Fitting a nanobody to a helical patch on a putative signal transducing protein

The chemical problem at this site is how to cover helices that mix small alanines and glycines with leucine, tyrosine, glutamine and aspartate. A binder has to bury nonpolar surface without stranding the polar groups. The target is a putative signal transducing protein from Alphaproteobacteria, possibly just one domain of it.

Target: MEELLRTNDVVALGYMSGLLDQAGILNMVADNQVSAIEGSIGAFPRRLMVAGDALAAARALLADAGMGEYLPELPD

Starting nanobody: QVQLQESGGGLVQAGGSLRLSCAASGRTSSIAFMGWYRQAPGKERELVATIFRSGITYYADSVRGRFTIARDNAKNTVYLQMNSLNPEDTAVYYCNAVEVDPERFSFYSYWGQGTQVTVSS

Folding the sequences together gives this model.
Amino acid sequence: MEELLRTNDVVALGYMSGLLDQAGILNMVADNQVSAIEGSIGAFPRRLMVAGDALAAARALLADAGMGEYLPELPD
Amino acid sequence: QVQLQESGGGLVQAGGSLRLSCAASGRTSSIAFMGWYRQAPGKERELVATIFRSGITYYADSVRGRFTIARDNAKNTVYLQMNSLNPEDTAVYYCNAVEVDPERFSFYSYWGQGTQVTVSS
Repeated sequence: MEELLRTNDVVALGYMSGLLDQAGILNMVADNQVSAIEGSIGAFPRRLMVAGDALAAARALLADAGMGEYLPELPD
Repeated sequence: QVQLQESGGGLVQAGGSLRLSCAASGRTSSIAFMGWYRQAPGKERELVATIFRSGITYYADSVRGRFTIARDNAKNTVYLQMNSLNPEDTAVYYCNAVEVDPERFSFYSYWGQGTQVTVSS
């Protein structure tokens, strides 16, 4: 399982997870652990995880479903 | 409202091929993706393949390399080319389309009536 995105927006998270379910993409929601560097506030976003081989498909689905703002930038 | 009309099912011998079609009509502008599911007797309905508006595809492991999902230029019809069929592919195949409303964080699935695919040994 690889991380697709992180968000504190639980309504959007439910919508995105539900869409992945409807597309047949295995997914799960995981909590982050608090980092000493990050502190506690804002350090508890939930992580939406997908199988690594579905990452590109999941990103494409969520972008097509109007959730592009939640997707992290791809590495340079 | 979206209506889905499936065609192309039938009886085929193992090793054969079939091509399923699904035409969508009605208010299709909010459809984010379409796909095929199948249900064999005594089993749960399972994903076969999905195609997104972007053109990216996603396949179940059991059909990868044998089945191909494609969309025509009108983007309202999807096809499932099924090659190297075996008896385990026998199922009712359902077309699926998912309409999204991102402003309300909601979606709705439309399903066809299903088309029987039977693969004899």

Every structure and binding effect here is computed, and none has been tested experimentally. Numbering runs sequentially along each chain, without an antibody scheme. Mutations are always in the nanobody, and the residues they touch are the target's. Each design is compared with the parent sequence, meaning the best so far.

The first design is A32Y + Y58F + F107S. Ala32 grazes target Asp64, Tyr58 rests against Ile25, Ala54 and Ala57, and Phe107 covers Tyr15, Gly18, Leu19 and Gln22. The variant is predicted to be neither stronger nor weaker, so the parent stays. Phe58 keeps the same partners, Tyr32 reaches Asp64 and Ala65, and Ser107 hydrogen bonds to Gln22. These gains, with a new salt bridge from nanobody Arg53 to Asp64, may offset the lost ring.

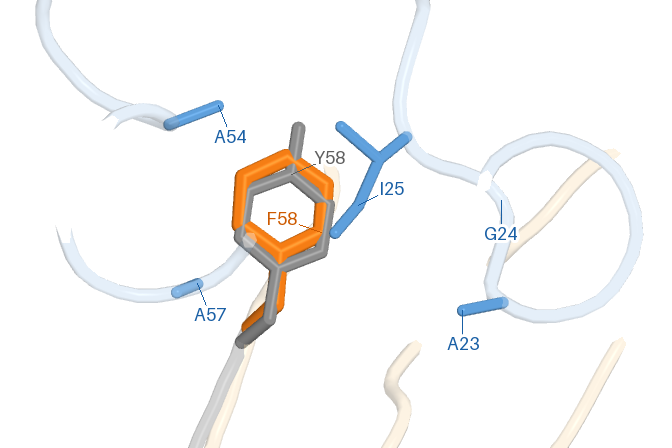
Y58F beside target Ile25, Ala54 and Ala57, with the old side chain gray, the new one orange and the target blue. Here and below, any dashes link polar atoms that lie close in one sampled model; a bond that most other predictions lack is treated as absent in the text.

Next is R53N + P102Y. Arg53 makes a backbone hydrogen bond to target Asp64, and Pro102 sits against Gly66. Predicted binding suffers. Asn53 keeps the bond and Tyr102 adds Met67, so the contacts don't explain the drop. Losing a positive charge near Asp64, or proline's rigidity, might.

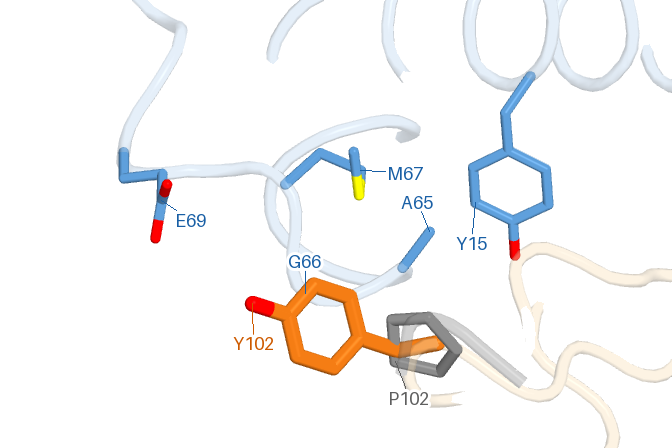
P102Y near target Gly66 and Met67.

A32N + V100P + F105G + F107Y changes Ala32 and Phe107 along with Val100, which touches target Ala65, and Phe105, which lies against Val11, Ala12, Tyr15 and Met67. The modeled interaction is greatly weakened, and no reliable pose emerges. Stripping the ring from 105 is a plausible cause, though proline and glycine could also reshape CDR3.

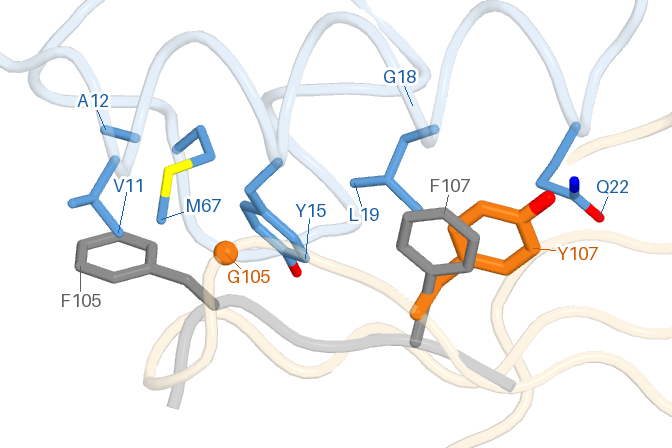
F107Y and F105G overlaid on the parent's pose, near target Val11, Tyr15 and Gln22.

In I56T + V98H + P102V + F107Y, the old Ile56 touches target Ala60, Val98 skims Leu19 and Gln22, Pro102 meets Gly66, and Phe107 spans Tyr15 to Gln22. This is the weaker predicted binder. His98 hydrogen bonds to Gln22, Val102 reaches Tyr15, Ala65 and Met67, and Tyr107 keeps the old partners. However, nanobody Phe105 loses Met67, so the new contacts may come at the expense of the loop's fit.

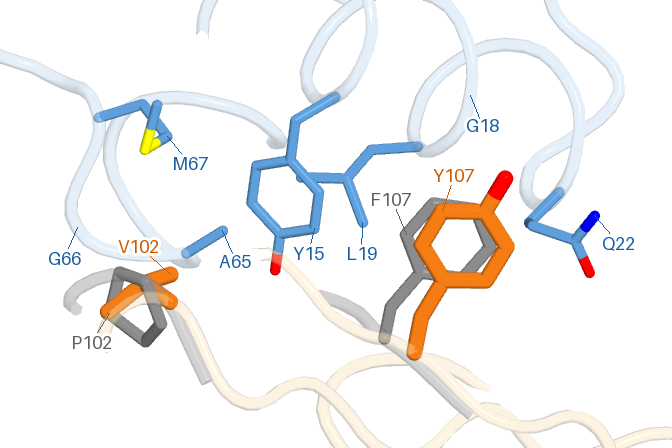
F107Y and P102V beside target Tyr15, Gln22 and Met67.

A32L + F33Y + S106N replaces Phe33, which meets target Gln22, Ala23 and Leu61, plus Ala32 and Ser106, which only brush Asp64 and Tyr15. Computed binding suffers. Leu32 reaches Leu19, Leu61, Asp64 and Ala65, and Tyr33 hydrogen bonds to the backbone of Leu19 and Ala23. Meanwhile nanobody Val100 and Pro102 lose their contacts, suggesting that a bulkier CDR1 displaces CDR3.

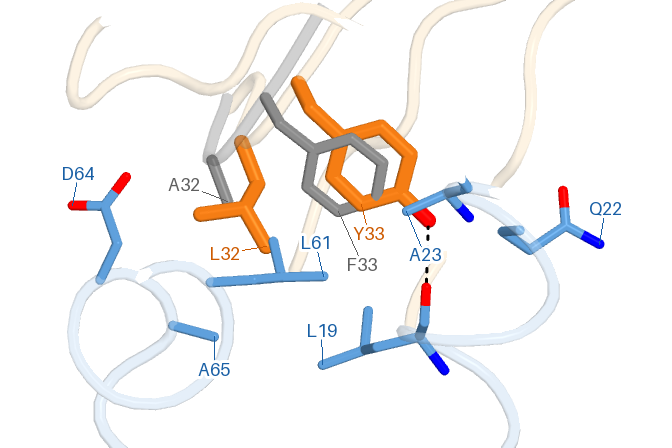
F33Y and A32L near target Leu19, Ala23 and Leu61.

With I56V + S106L, the residues replaced touch target Ala60 and, faintly, Tyr15. The predicted interaction is strengthened, and this becomes the parent sequence. Val56 meets both Ala57 and Ala60, while Leu106 stays peripheral. A shorter branched side chain may sit better against these alanines, though the two mutations aren't separated.

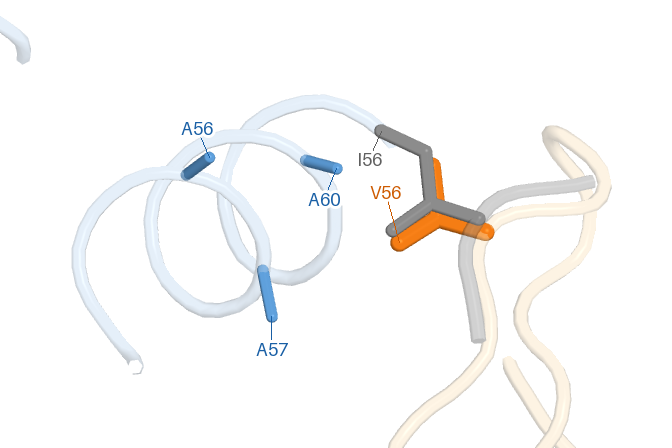
I56V beside target Ala57 and Ala60.

Then comes S54T + L106V. Ser54 hydrogen bonds to target Asp64 through both backbone and side chain, while Leu106 hardly reaches Tyr15. The variant is the weaker binder in the model. Thr54 touches Asp64 without those bonds and Val106 remains marginal, so the lost polar pairing is a likely cost.

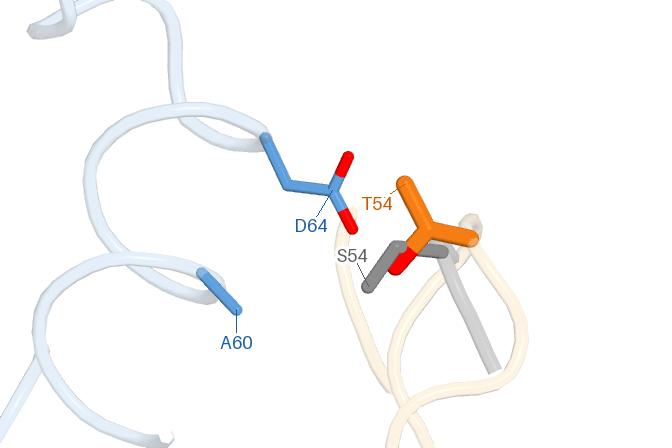
S54T near target Ala60 and Asp64.

A32L + T50P + F105Y alters Ala32, at the fringe of target Asp64 and Ala65, Thr50, which hydrogen bonds to the Ala23 backbone, and Phe105, beside Val11 and Tyr15. Predicted binding is essentially unaffected, and the parent stays. Pro50 loses the bond, but nanobody Tyr58 makes one to the same residue, perhaps compensating. Leu32 again broadens its contacts, and Tyr105 keeps phenylalanine's partners.

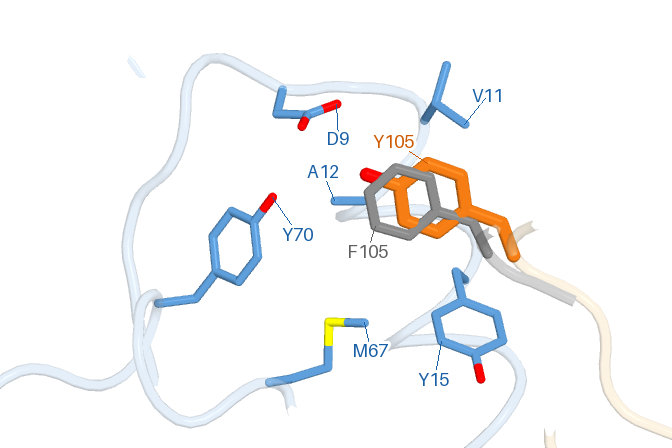
F105Y among target Val11, Ala12, Tyr15 and Met67.

F52G + Y58L + F105Y + F107L changes four aromatics. Phe52 covers target Ala57, Ala60 and Leu61, Tyr58 touches Gly24, Ile25, Ala54 and Ala57, and the two CDR3 rings flank Tyr15. The computed interaction is severely weakened, with no trustworthy pose. Removing so much nonpolar surface at once is probably too costly.

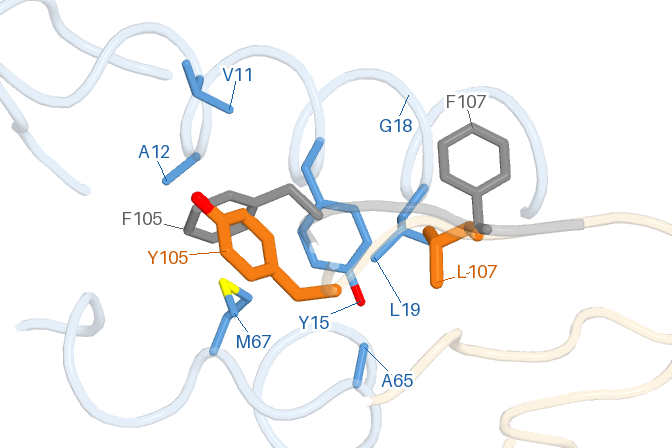
F105Y and F107L overlaid on the parent's pose, near target Tyr15, Leu19 and Met67.

F33I + F52I + Y58Q + L106N changes Phe33 and Phe52, both against target Leu61, Tyr58, beside Ile25 and Ala57, and Leu106, at the edge of Tyr15. This is the stronger predicted binder and the new parent sequence. Ile33 keeps Gln22, Ala23 and Leu61, Ile52 keeps Ala60 and Leu61, Gln58 keeps only Ile25, and Asn106 stays peripheral. Nanobody Arg53 gains a salt bridge to Asp64 and Val98 meets Gln22, although Tyr37 and Ser54 lose hydrogen bonds. Smaller side chains may let the nanobody settle more comfortably against the helices.

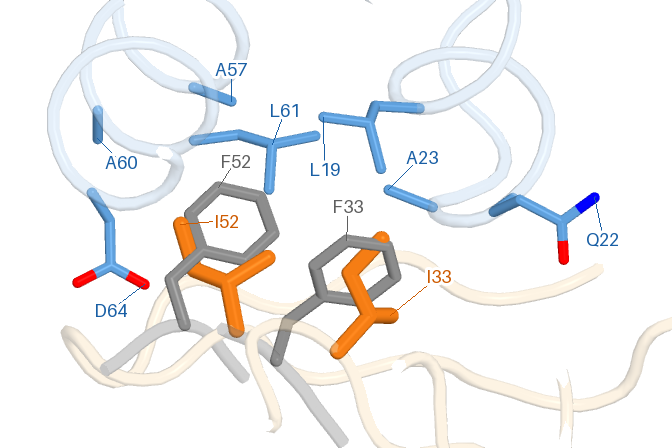
F33I and F52I beside target Ala23, Ala60 and Leu61.

I52T + R53H + F105E + F107M replaces Ile52, against target Ala60 and Leu61, Arg53, paired with Asp64, and both rings around Tyr15. Predicted binding suffers badly. Thr52 loses Ala60, His53 loses the salt bridge, and Met107 loses Gln22. Glu105 hydrogen bonds to the Ala12 backbone but puts a negative charge on a nonpolar patch near target Asp9, which is probably unfavorable too.

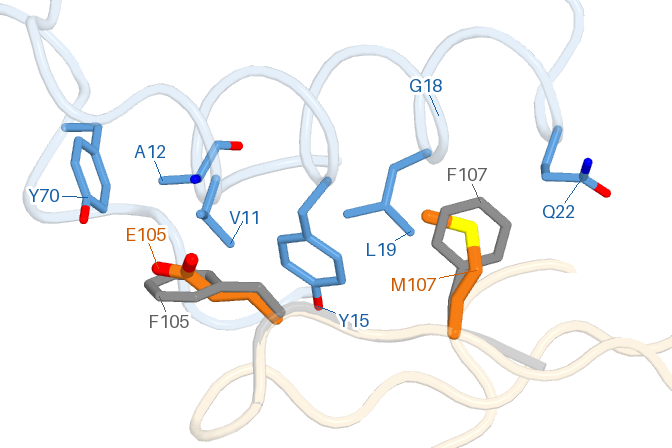
F105E and F107M near target Val11, Ala12, Tyr15 and Leu19.

In I33T + I52W + F107W, both old isoleucines touch target Leu61, and Phe107 spans Tyr15 to Gln22. The modeled interaction is greatly weakened. Trp107 keeps the same partners and Trp52 adds Ile25 and Ala57, but Thr33 scarcely makes contact and nanobody Thr50 loses Ala23. Extra bulk at the edges apparently cannot replace close packing in the middle.

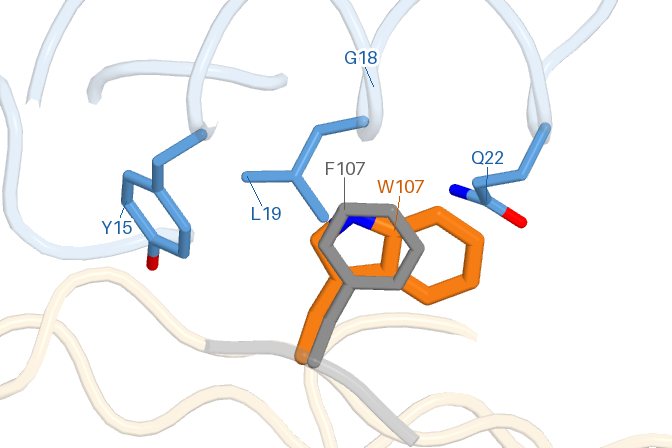
F107W against target Tyr15, Gly18, Leu19 and Gln22.

A32N + P102V + F105Y changes Ala32, just within reach of target Asp64, Pro102, now against Tyr15 and Gly66, and Phe105, beside Val11 and Met67. The variant is predicted to be much the weaker binder. Asn32 hydrogen bonds to Asp64 and Tyr105 to Tyr70, but Val102 loses Tyr15 and nanobody Val100 loses Leu19. Since F105Y was tolerated in an earlier combination, altered loop packing is a reasonable suspect.

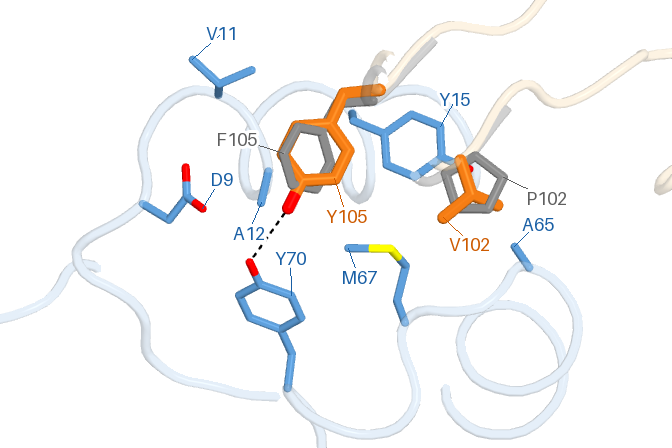
F105Y and P102V near target Tyr15, Met67 and Tyr70.

For T50Y + V56T + F105Y, the old Thr50 touches and hydrogen bonds to target Ala23, Val56 meets Ala57, and Phe105 has its usual patch. Computed binding suffers heavily. Tyr105 bonds to Asp9 and Tyr70, and Thr56 shifts to Ala60. Tyr50 loses the backbone bond, while nanobody Ile33 loses Gln22 and Ala23 and Gln58 loses Ile25, as if the large ring props the interface open.

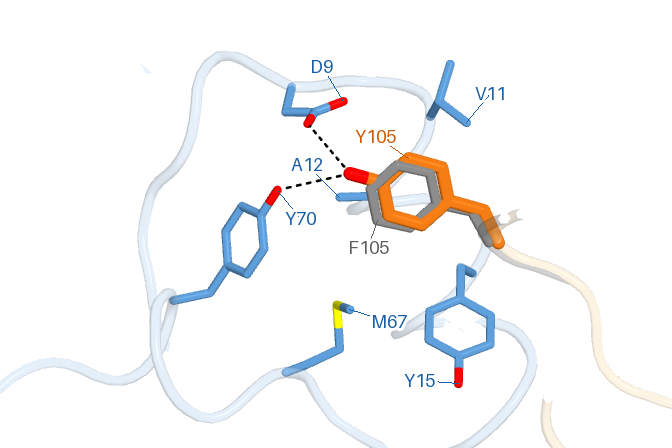
F105Y beside target Asp9, Tyr15 and Tyr70.

P102R + F107Y + S109L replaces Pro102, against target Tyr15 and Gly66, Phe107, over Gly18 and Leu19, and Ser109, hydrogen bonded to Gln22. The predicted interaction is weakened. Arg102 gains a salt bridge to Glu69 and a bond to the Gly66 backbone, Tyr107 keeps its partners, and Leu109 merely touches Gln22. The new bridge may not repay the loss of proline and the serine's bond.

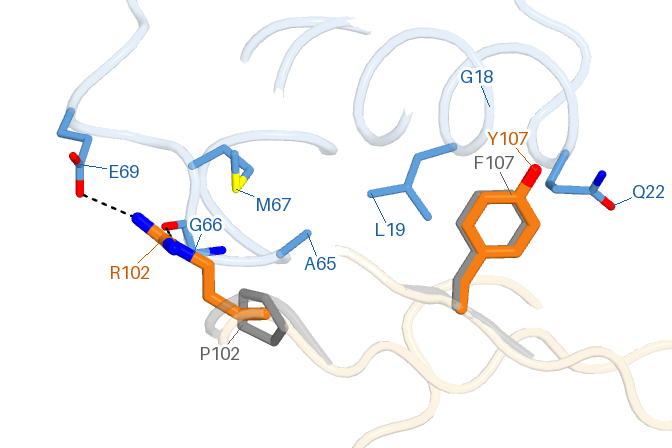
F107Y and P102R near target Leu19, Gly66 and Glu69.

In S29F + S30N + S54T, Ser29 and Ser30 have no consistent target contact, and Ser54 now only grazes Ala60. This is the stronger binder in the model and becomes the parent sequence. Thr54 rests against Asp64, while Phe29 and Asn30 still make no lasting contact. Unlike the earlier S54T, this one has no hydrogen bonds to sacrifice, which may explain the difference, though the CDR1 mutations could act indirectly.

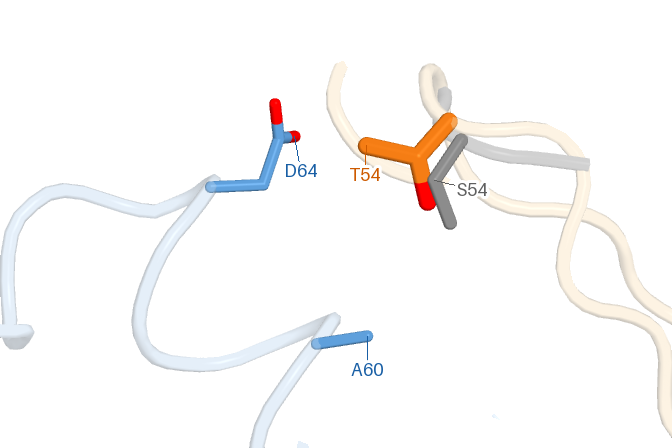
S54T beside target Ala60 and Asp64.

I52F + R53K changes Ile52, against target Ala60 and Leu61, and Arg53, which makes a salt bridge to Asp64 and a hydrogen bond to its backbone. Predicted binding suffers. Phe52 trades Ala60 for Ala23 and Ala57, and Lys53 hardly reaches Asp64. Charge alone may not substitute for arginine's reach and hydrogen bonding.

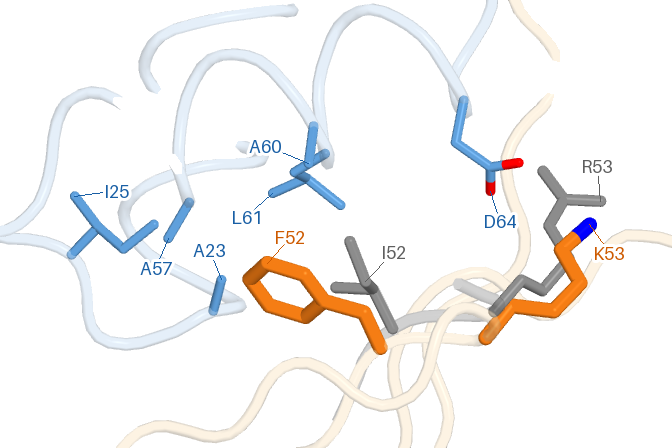
I52F and R53K near target Ala57, Leu61 and Asp64.

T50Y + V98S + P102V replaces the residues touching target Ala23, Gln22 and Gly66, respectively. The computed interaction is greatly weakened, and no dependable pose is found. Crowding at 50 and loss of the proline both fit earlier designs, but there are no contacts to check.

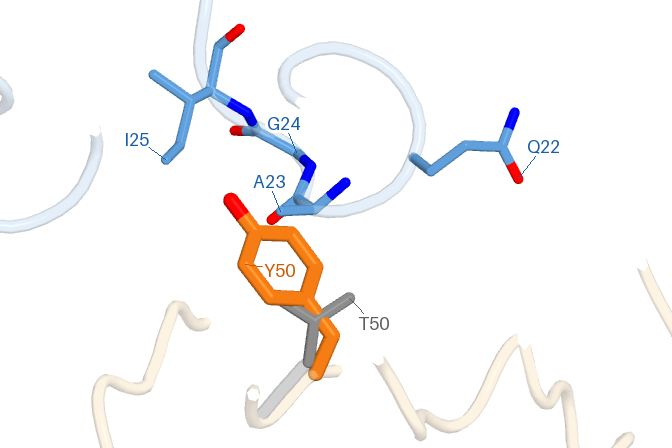
T50Y overlaid on the parent's pose, near target Gln22, Ala23 and Ile25.

The best design overall carries S29F + S30N + F33I + F52I + S54T + I56V + Y58Q + S106N. It is predicted to bind far better than the start, with a confidently modeled interface.

Final nanobody: QVQLQESGGGLVQAGGSLRLSCAASGRTFNIAIMGWYRQAPGKERELVATIIRTGVTQYADSVRGRFTIARDNAKNTVYLQMNSLNPEDTAVYYCNAVEVDPERFNFYSYWGQGTQVTVSS

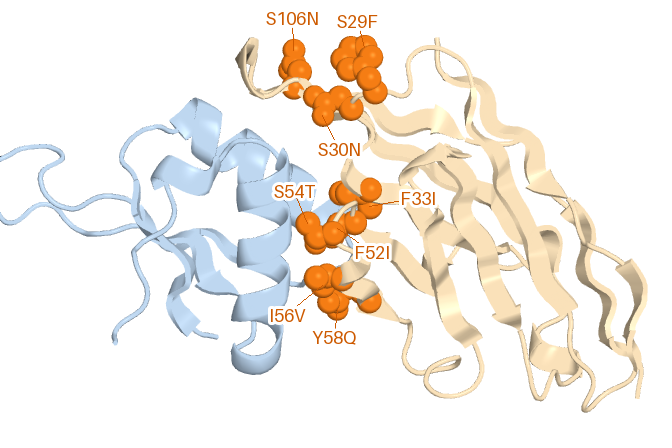
The final complex, with the target pale blue, the nanobody pale orange and side chains that differ from the start as orange spheres.

Because mutations always come in groups here, preferences at single positions remain inferences. The predictions favor compact nonpolar side chains against the alanine-rich surface: nanobody Ile33 and Ile52 around target Leu61, and Val56 against Ala57. Thr50 supplies a small hydrogen bond donor for the Ala23 backbone, Gln58 suffices at Ile25, and Arg53 pairs with Asp64, supported by Thr54. In CDR3, they favor Val98 and Val100 against target Gln22 and Leu19, Pro102 against Gly66, and Phe105 and Phe107 on either side of Tyr15, although one design tolerates tyrosine at 105 and another serine at 107.

The predictions argue against replacing Arg53 or Pro102, putting tyrosine at 50 or 107, and putting glycine or a negative charge at 105. They also warn against collecting new hydrogen bonds at the expense of existing nonpolar packing.